The target is the bacterial cytotoxic translational repressor of a toxin-antitoxin stability system.

Target sequence: MFQVNFSEQAMQELNKLDTRSQMLLVEVVSSLTQEQLDNPNEELGRFNRSGKTYYRVRAGEFRIYFEPQGEALYAHYILHRNTFTDFIFRTKLPATEDFLVEQHDSFWKYLDSLRAKEDQAE

Starting minibinder sequence: SNYSKFKNKEERFREAAGLLPILITAAKLAKRAGLKDPEIRREYIEYLKEVLEDLKPYLSEDQVRRLSEAISASPEELIKVAYEVLREVVREQ

This is the structural model for those sequences.
């Protein structure tokens, strides 16, 4: 069982959850073994970003991103599945908040237009 | 009309309509930036496959297959297919 330290972001996400969920997320990371870290799979992934090795573990609807730090693990992020923060972290593709807002607005305007046309056809 | 069927159909639409823009926006970002680095391309594909897993309950097997193939093909193809699937989902409502 590893000692796990959490970043400010990770602590903020944990604090949003009820106590039972907090304990389950912490247990998922702290119960990892070195054997598991050496043998990644779908539940526990390993990847490289900017020359540094990171790990990602699935915990329900959350993903916990961490790295080994001496004899402990350091959890950088706890991210909900399907977030653009998760996408940007994994891919390093550039995106601005203005671009993301524009895409969201453009998509919903298109969807509304499409639904209006379908109502007229019926 | 069947109230239960209508409610389930609307819920399915909302869930699919909520996840499809994630595929589209991620693909548009990838199209703009390019996927020159093989490691970045791999992470892009894996992220989108995870989003597709969450879409599966709301789509037909054919829609899922077309999206899966498009994810592996190119950002441009994914944008095209995701809009096709969106239009199909709207028509099915």
């Amino acid at each position: 069982m590893f000692q796990v330290n959490f970043s400010e972001q990770a602590m903020q996400e944990l604090n949003k959850l009820d106590t039972r969920s907090q304990m389950l997320l912490v247990e998922v990371v702290s119960s990892l073994t070195q054997e598991q870290l050496d043998n990644p799979n779908e539940e526990l992934g390993r990847f490289n970003r900017s020359g540094k090795t990171y790990y990602r573990v699935r915990a329900g609807e959350f993903r916990i991103y961490f790295e080994p730090q001496g004899e402990a693990l350091y959890a950088h992020y706890i991210l909900h599945r399907n977030t653009f923060t998760d996408f940007i972290f994994r891919t390093k593709l550039p995106a601005t908040e203005d671009f993301l807002v524009e895409q969201h607005d453009s998509f919903w305007k298109y969807l509304d237009s499409l639904r209006a046309k379908e109502d007229q056809a019926e | 009309s069947n109230y239960s069927k209508f409610k389930n159909k609307e819920e399915r639409f909302r869930e699919a309509a909520g996840l499809l823009p994630i595929l589209i926006t991620a693909a548009k970002l990838a199209k703009r930036a390019g996927l020159k680095d093989p490691e970045i391309r791999r992470e892009y594909i894996e992220y989108l496959k995870e989003v597709l897993e969450d879409l599966k309950p709301y789509l037909s097997e054919d829609q899922v297959r077309r999206l899966s193939e498009a994810i592996s093909a190119s950002p441009e193809e994914l944008i095209k297919v995701a809009y096709e699937v969106l239009r199909e989902v709207v028509r099915e409502q």

All structures and binding effects are predictions from computer models, not measurements.

The first design combines Ala30Trp/Asp54Trp/Arg91His in the binder. Ala30 and Arg91 graze target Leu93 and Glu118, respectively, while Asp54 forms a salt bridge with target Arg81 and a hydrogen bond with Asn82. Predicted binding is far worse than that of the starting sequence, which remains the parent sequence. No reliable pose emerges. Added bulk or the loss of Asp54's polar contacts may be responsible, but the replacements cannot be judged separately.

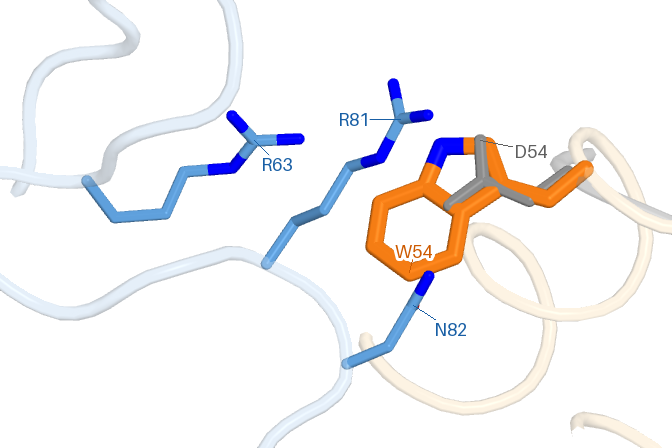
Asp54Trp on the parent pose near target Arg63, Arg81 and Asn82, with the old side chain gray, the new one orange and target residues blue. These views use one predicted model apiece and draw its polar contacts as dashes; the discussion ignores those that don't recur across predictions.

Glu43Thr replaces a glutamate in binder helix 2 that lies against target Arg90 and pairs with its charge. The change greatly hurts predicted binding and is dropped. The binder cannot be placed with confidence, plausibly because the short, neutral threonine cannot maintain the salt bridge.

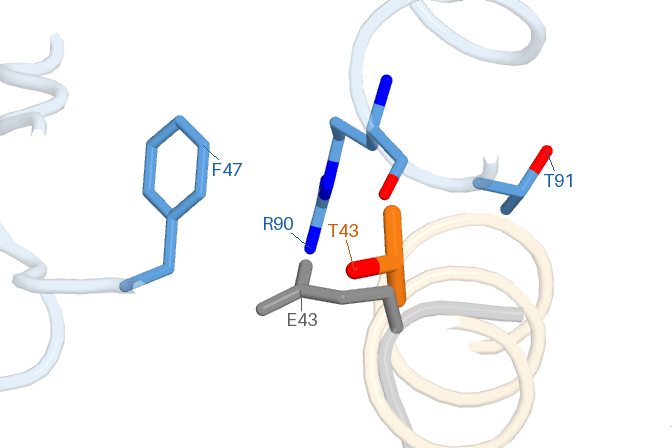
Glu43Thr on the parent pose, with target Phe47, Arg90 and Thr91.

Ala30Gly removes the helix 1 methyl group that brushes target Leu93. It seems to enhance predicted affinity and enters the parent sequence. Gly30 still makes only marginal contact, but binder Ala33 now rests on Leu93, suggesting that the smaller residue lets this end of the helix settle against the target loop.

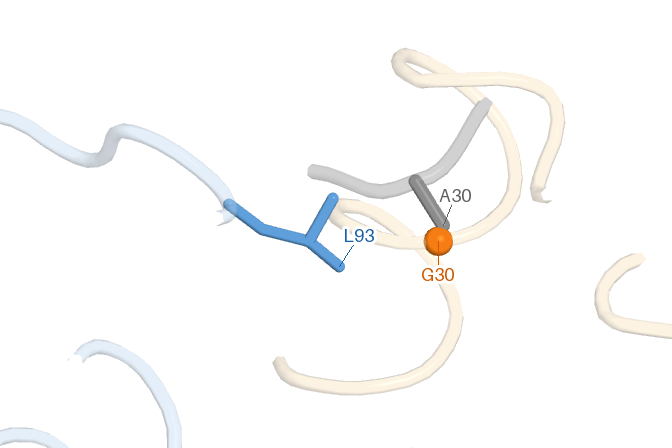
Ala30Gly beside target Leu93.

Leu35Arg alters a binder loop residue that also lightly touches target Leu93. Its computed effect on binding is strongly unfavorable, and leucine stays. There is no dependable pose to inspect, but a long, charged side chain probably suits this nonpolar neighbor poorly.

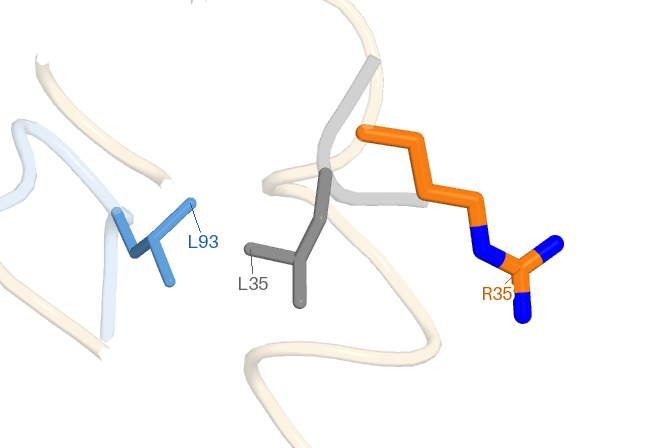
Leu35Arg on the parent pose, beside target Leu93.

Ile22Gly removes a helix 1 side chain that sits against target Asn82 and Phe84. Carrying it, the binder forms a far weaker predicted interaction than the parent sequence, which keeps Ile22. The binding geometry becomes uncertain. Glycine likely leaves a gap beside the aromatic ring and may also loosen the helix.

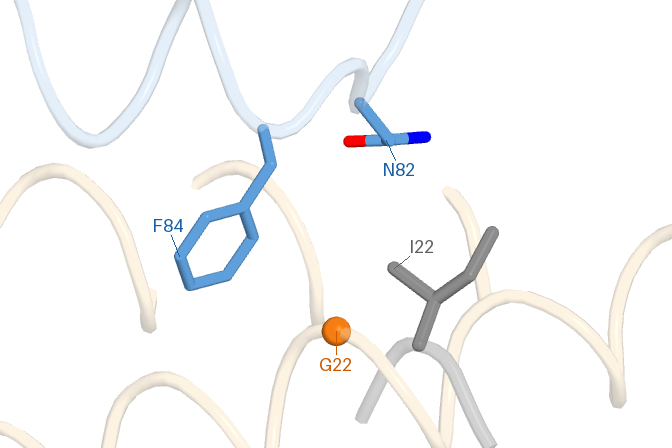
Ile22Gly with target Asn82 and Phe84.

Tyr47Ala shortens a helix 2 residue that contacts target Asn82 and Phe87 and hydrogen-bonds to the Thr83 backbone. Modelled binding is far worse than that of the parent sequence, and the design is set aside. Ala47 touches target Phe87 and Arg90, and binder Leu48 also reaches Phe87. However, binder Leu29, Ala33 and Glu43 lose their respective contacts with target Phe87, Leu93 and Arg56, so the ring appears to support the fit beyond its own site.

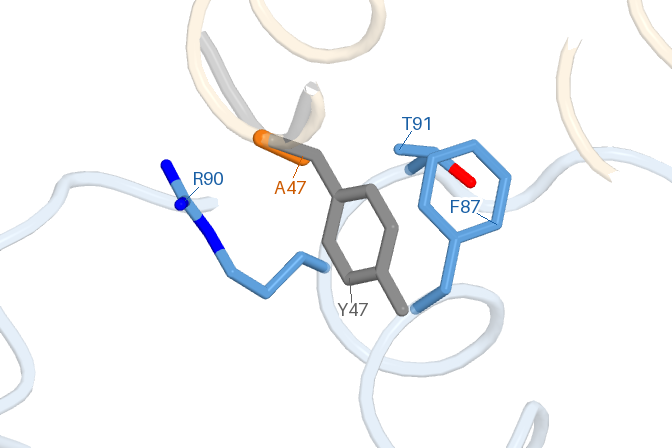
Tyr47Ala with target Phe87, Arg90 and Thr91, the parent binder overlaid on the new pose.

Ala33Leu enlarges the helix 1 residue resting on target Leu93. The change severely hurts predicted binding and is not kept. No trustworthy pose results, perhaps because there is too little room for leucine beside the target loop.

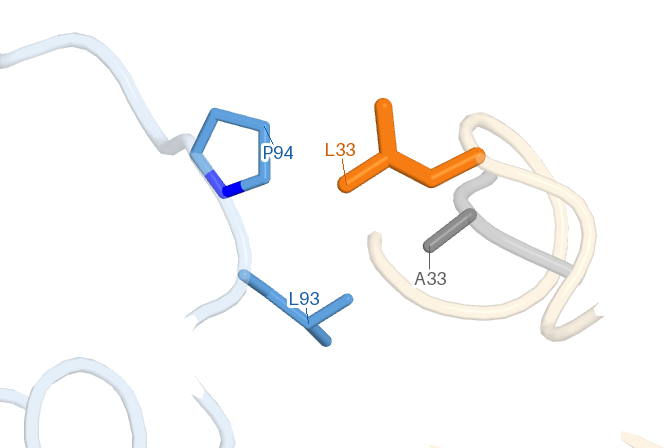
Ala33Leu with target Leu93 and Pro94.

Thr25Met replaces a helix 1 threonine lying against target Phe84 and Gln103. It seems to diminish predicted affinity sharply, so threonine stays. The complex is not modelled reliably, but the longer methionine may overfill a site suited to a compact side chain.

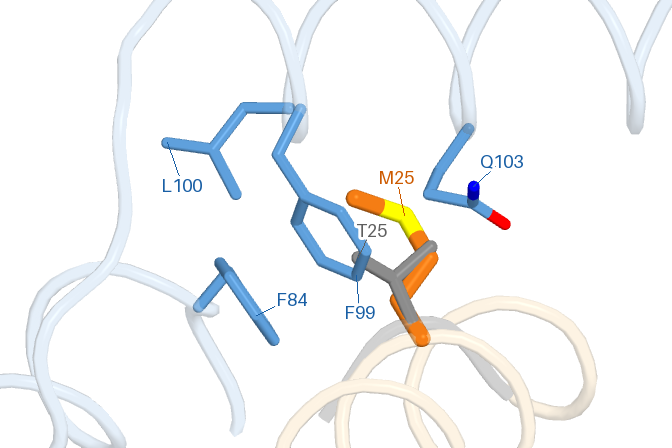
Thr25Met among target Phe84, Phe99, Leu100 and Gln103.

Ile22Val/Val51Tyr/Val90Tyr spans three binder helices. Ile22 contacts target Asn82 and Phe84, Val51 grazes Asn82, and Val90 lies against target Leu114 and Arg115. The predicted effect on binding is strongly unfavorable, and none of the replacements is retained. The binder's placement is uncertain. Either tyrosine could crowd the interface, and valine could underfill position 22, but this design cannot distinguish these causes.

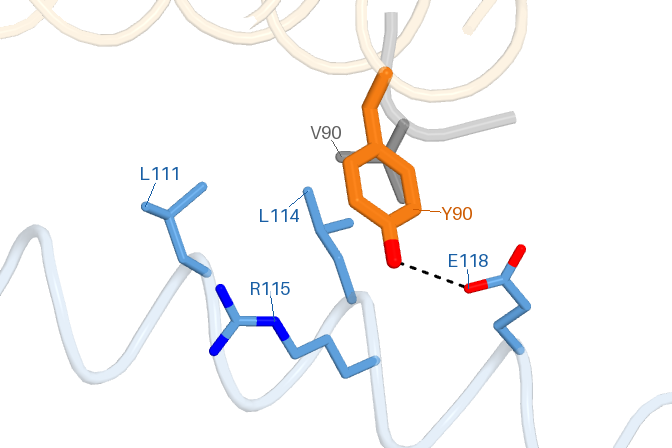
Val90Tyr with target Leu111, Leu114, Arg115 and Glu118.

Glu50Gln neutralizes a helix 2 glutamate that forms salt bridges with target Arg58, Arg63 and Arg90 while lying near the like-charged Asp86. With glutamine, the binder's computed interaction is far weaker than that of the parent sequence, which stands. No convincing pose is found. Since the two side chains are similar in size, attraction to the arginines probably matters more than any repulsion from the aspartate.

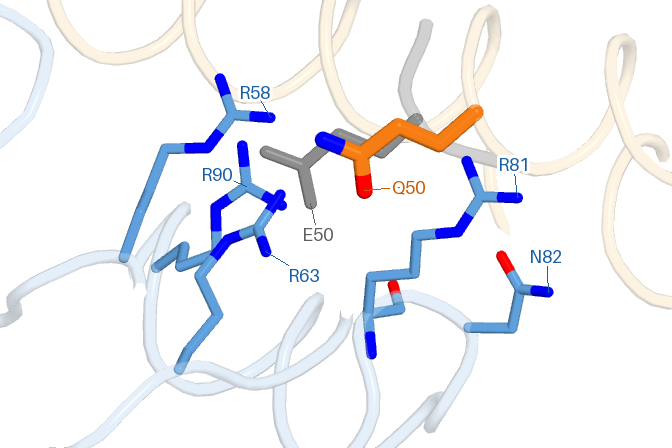
Glu50Gln with target Arg58, Arg63, Arg81, Asn82 and Arg90.

Leu29Ile reshapes a helix 1 side chain that contacts target Phe87, Ala95 and Phe99. Predicted binding is better than that of the parent sequence, and the replacement joins Ala30Gly. Ile29 keeps those partners and adds target Leu93, although binder Ala33 loses its contact there. Branching nearer the backbone may fit this hydrophobic patch more closely.

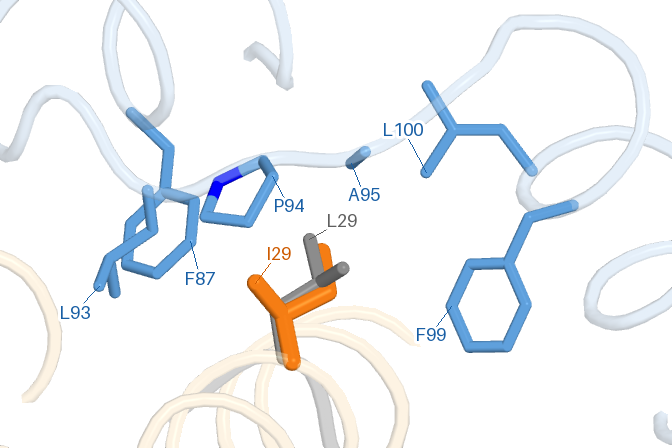
Leu29Ile among target Phe87, Leu93, Pro94, Ala95, Phe99 and Leu100.

Pro21His/Ile40Thr/Tyr47Phe alters helices 1 and 2. Binder Pro21 touches target Phe107, and binder Ile40 touches target Thr91 and Leu93. Binder Tyr47 lies against target Asn82, Phe87 and Arg90 and hydrogen-bonds to the Thr83 backbone. The combined change helps predicted binding, and all three replacements enter the parent sequence.

His21 contacts target His104 as well as Phe107. Thr40 keeps both neighbors and adds a hydrogen bond to the target's Thr91 backbone, while Phe47 retains the ring contacts and meets Thr83 without a hydrogen bond. Elsewhere, binder Ala17 gains target Phe107 and Trp108, and binder Ala33 gains target Pro94. Broader helix 1 packing and the new hydrogen bond may both contribute, but no single replacement can be credited.

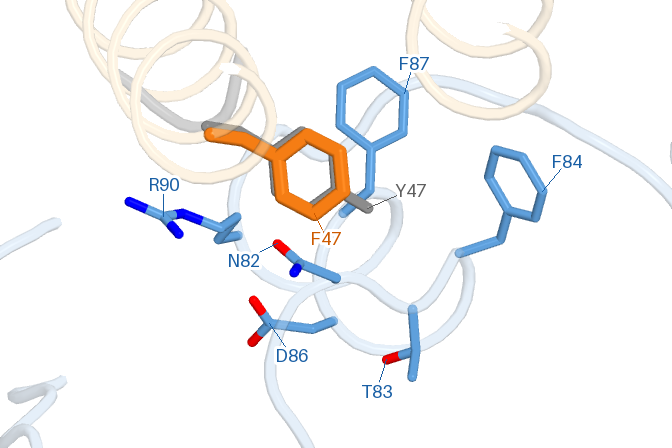
Tyr47Phe with target Asn82, Thr83, Phe84, Asp86, Phe87 and Arg90.

Phe47Asp puts a carboxylate in place of the binder ring that contacts target Asn82, Thr83, Phe87 and Arg90. It seems to diminish modelled affinity, and phenylalanine is retained. Asp47 only skims Arg90. Binder His21 and Ile22 gain contacts, but Ile29, Leu35 and Glu39 lose their packing against target Phe87, Leu93 and Phe47, respectively. As with alanine, losing the ring is the likely cost, and a negative charge near arginine does not appear to compensate.

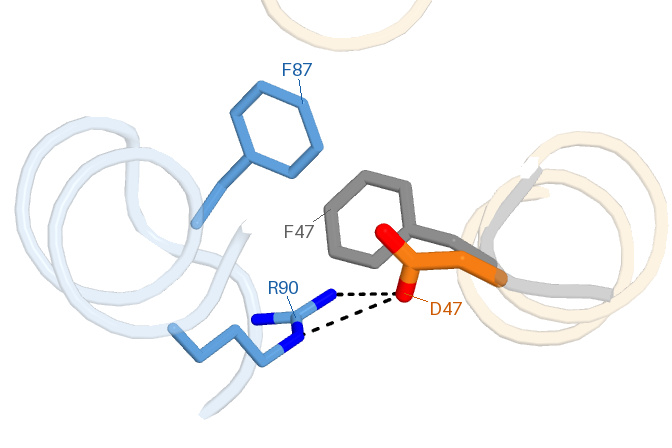
Phe47Asp with target Phe87 and Arg90, the parent binder overlaid on the new pose.

Thr25Val exchanges a hydroxyl for a methyl group on the binder residue touching target Phe84 and Gln103. The predicted effect on binding is essentially null, and the parent sequence keeps threonine. Val25 has the same partners, while binder His21 shifts from target His104 to Gln103. Together with the methionine result, this suggests that a compact, branched shape matters more here than the hydroxyl.

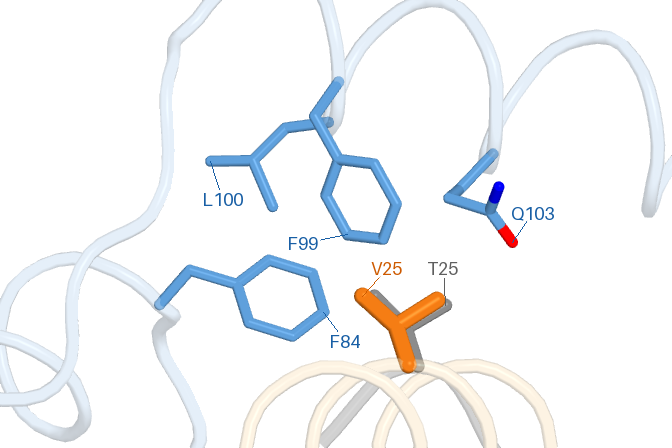
Thr25Val among target Phe84, Phe99, Leu100 and Gln103.

Arg91Glu reverses the charge of a helix 4 residue resting against target Glu118. Carrying it, the binder forms a predicted interaction that roughly matches that of the parent sequence, so Arg91 stays. Glu91 brings a like charge close to Glu118, a repulsion that water may screen if this site is exposed.

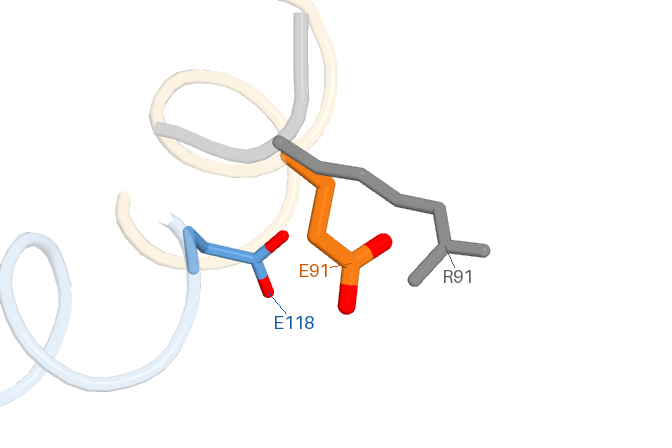
Arg91Glu beside target Glu118.

Glu10Asp shortens a helix 1 side chain that forms a salt bridge with target Arg115. Computed binding is on par with that of the parent sequence, and the replacement is not adopted. Asp10 scarcely reaches the arginine, which suggests that this salt bridge contributes little.

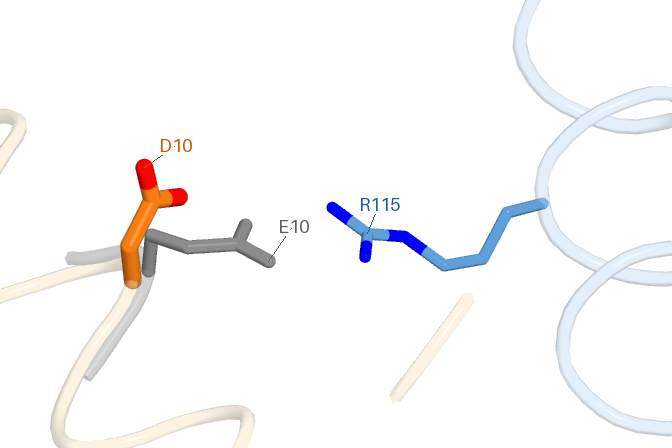
Glu10Asp beside target Arg115.

The best design overall carries Pro21His/Leu29Ile/Ala30Gly/Ile40Thr/Tyr47Phe. It is predicted to bind far better than the starting sequence, and its interface is modelled with confidence.

Final sequence: SNYSKFKNKEERFREAAGLLHILITAAKIGKRAGLKDPETRREYIEFLKEVLEDLKPYLSEDQVRRLSEAISASPEELIKVAYEVLREVVREQ

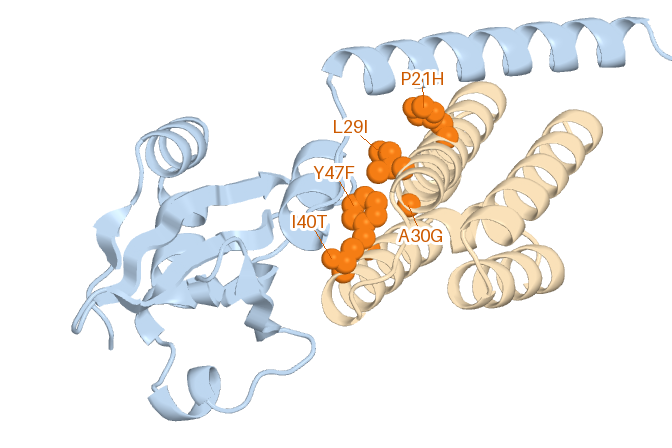
The final complex, with the target pale blue, the binder pale orange and side chains that differ from the start shown as orange spheres.

Against this target, the predictions favor closely fitted hydrophobic packing alongside acidic residues that meet the target's arginines. On binder helix 1, this means isoleucine at 22 against target Phe84, compact threonine or valine at 25, and isoleucine at 29 against target Phe87, Leu93 and Phe99. Near target Leu93, they favor small binder residues at 30 and 33, glycine and alanine, and leucine over arginine at 35. On helix 2, they favor an aromatic ring at 47 against target Phe87 and glutamates at 43 and 50 facing target Arg56, Arg58, Arg63 and Arg90. Binder His21 and Thr40 are supported only in combination with Phe47, while positions 10 and 91 tolerate the replacements tried. The predictions argue against adding bulk at 25 or 33, stripping the side chain at 22 or 47, and removing the negative charge at 43 or 50.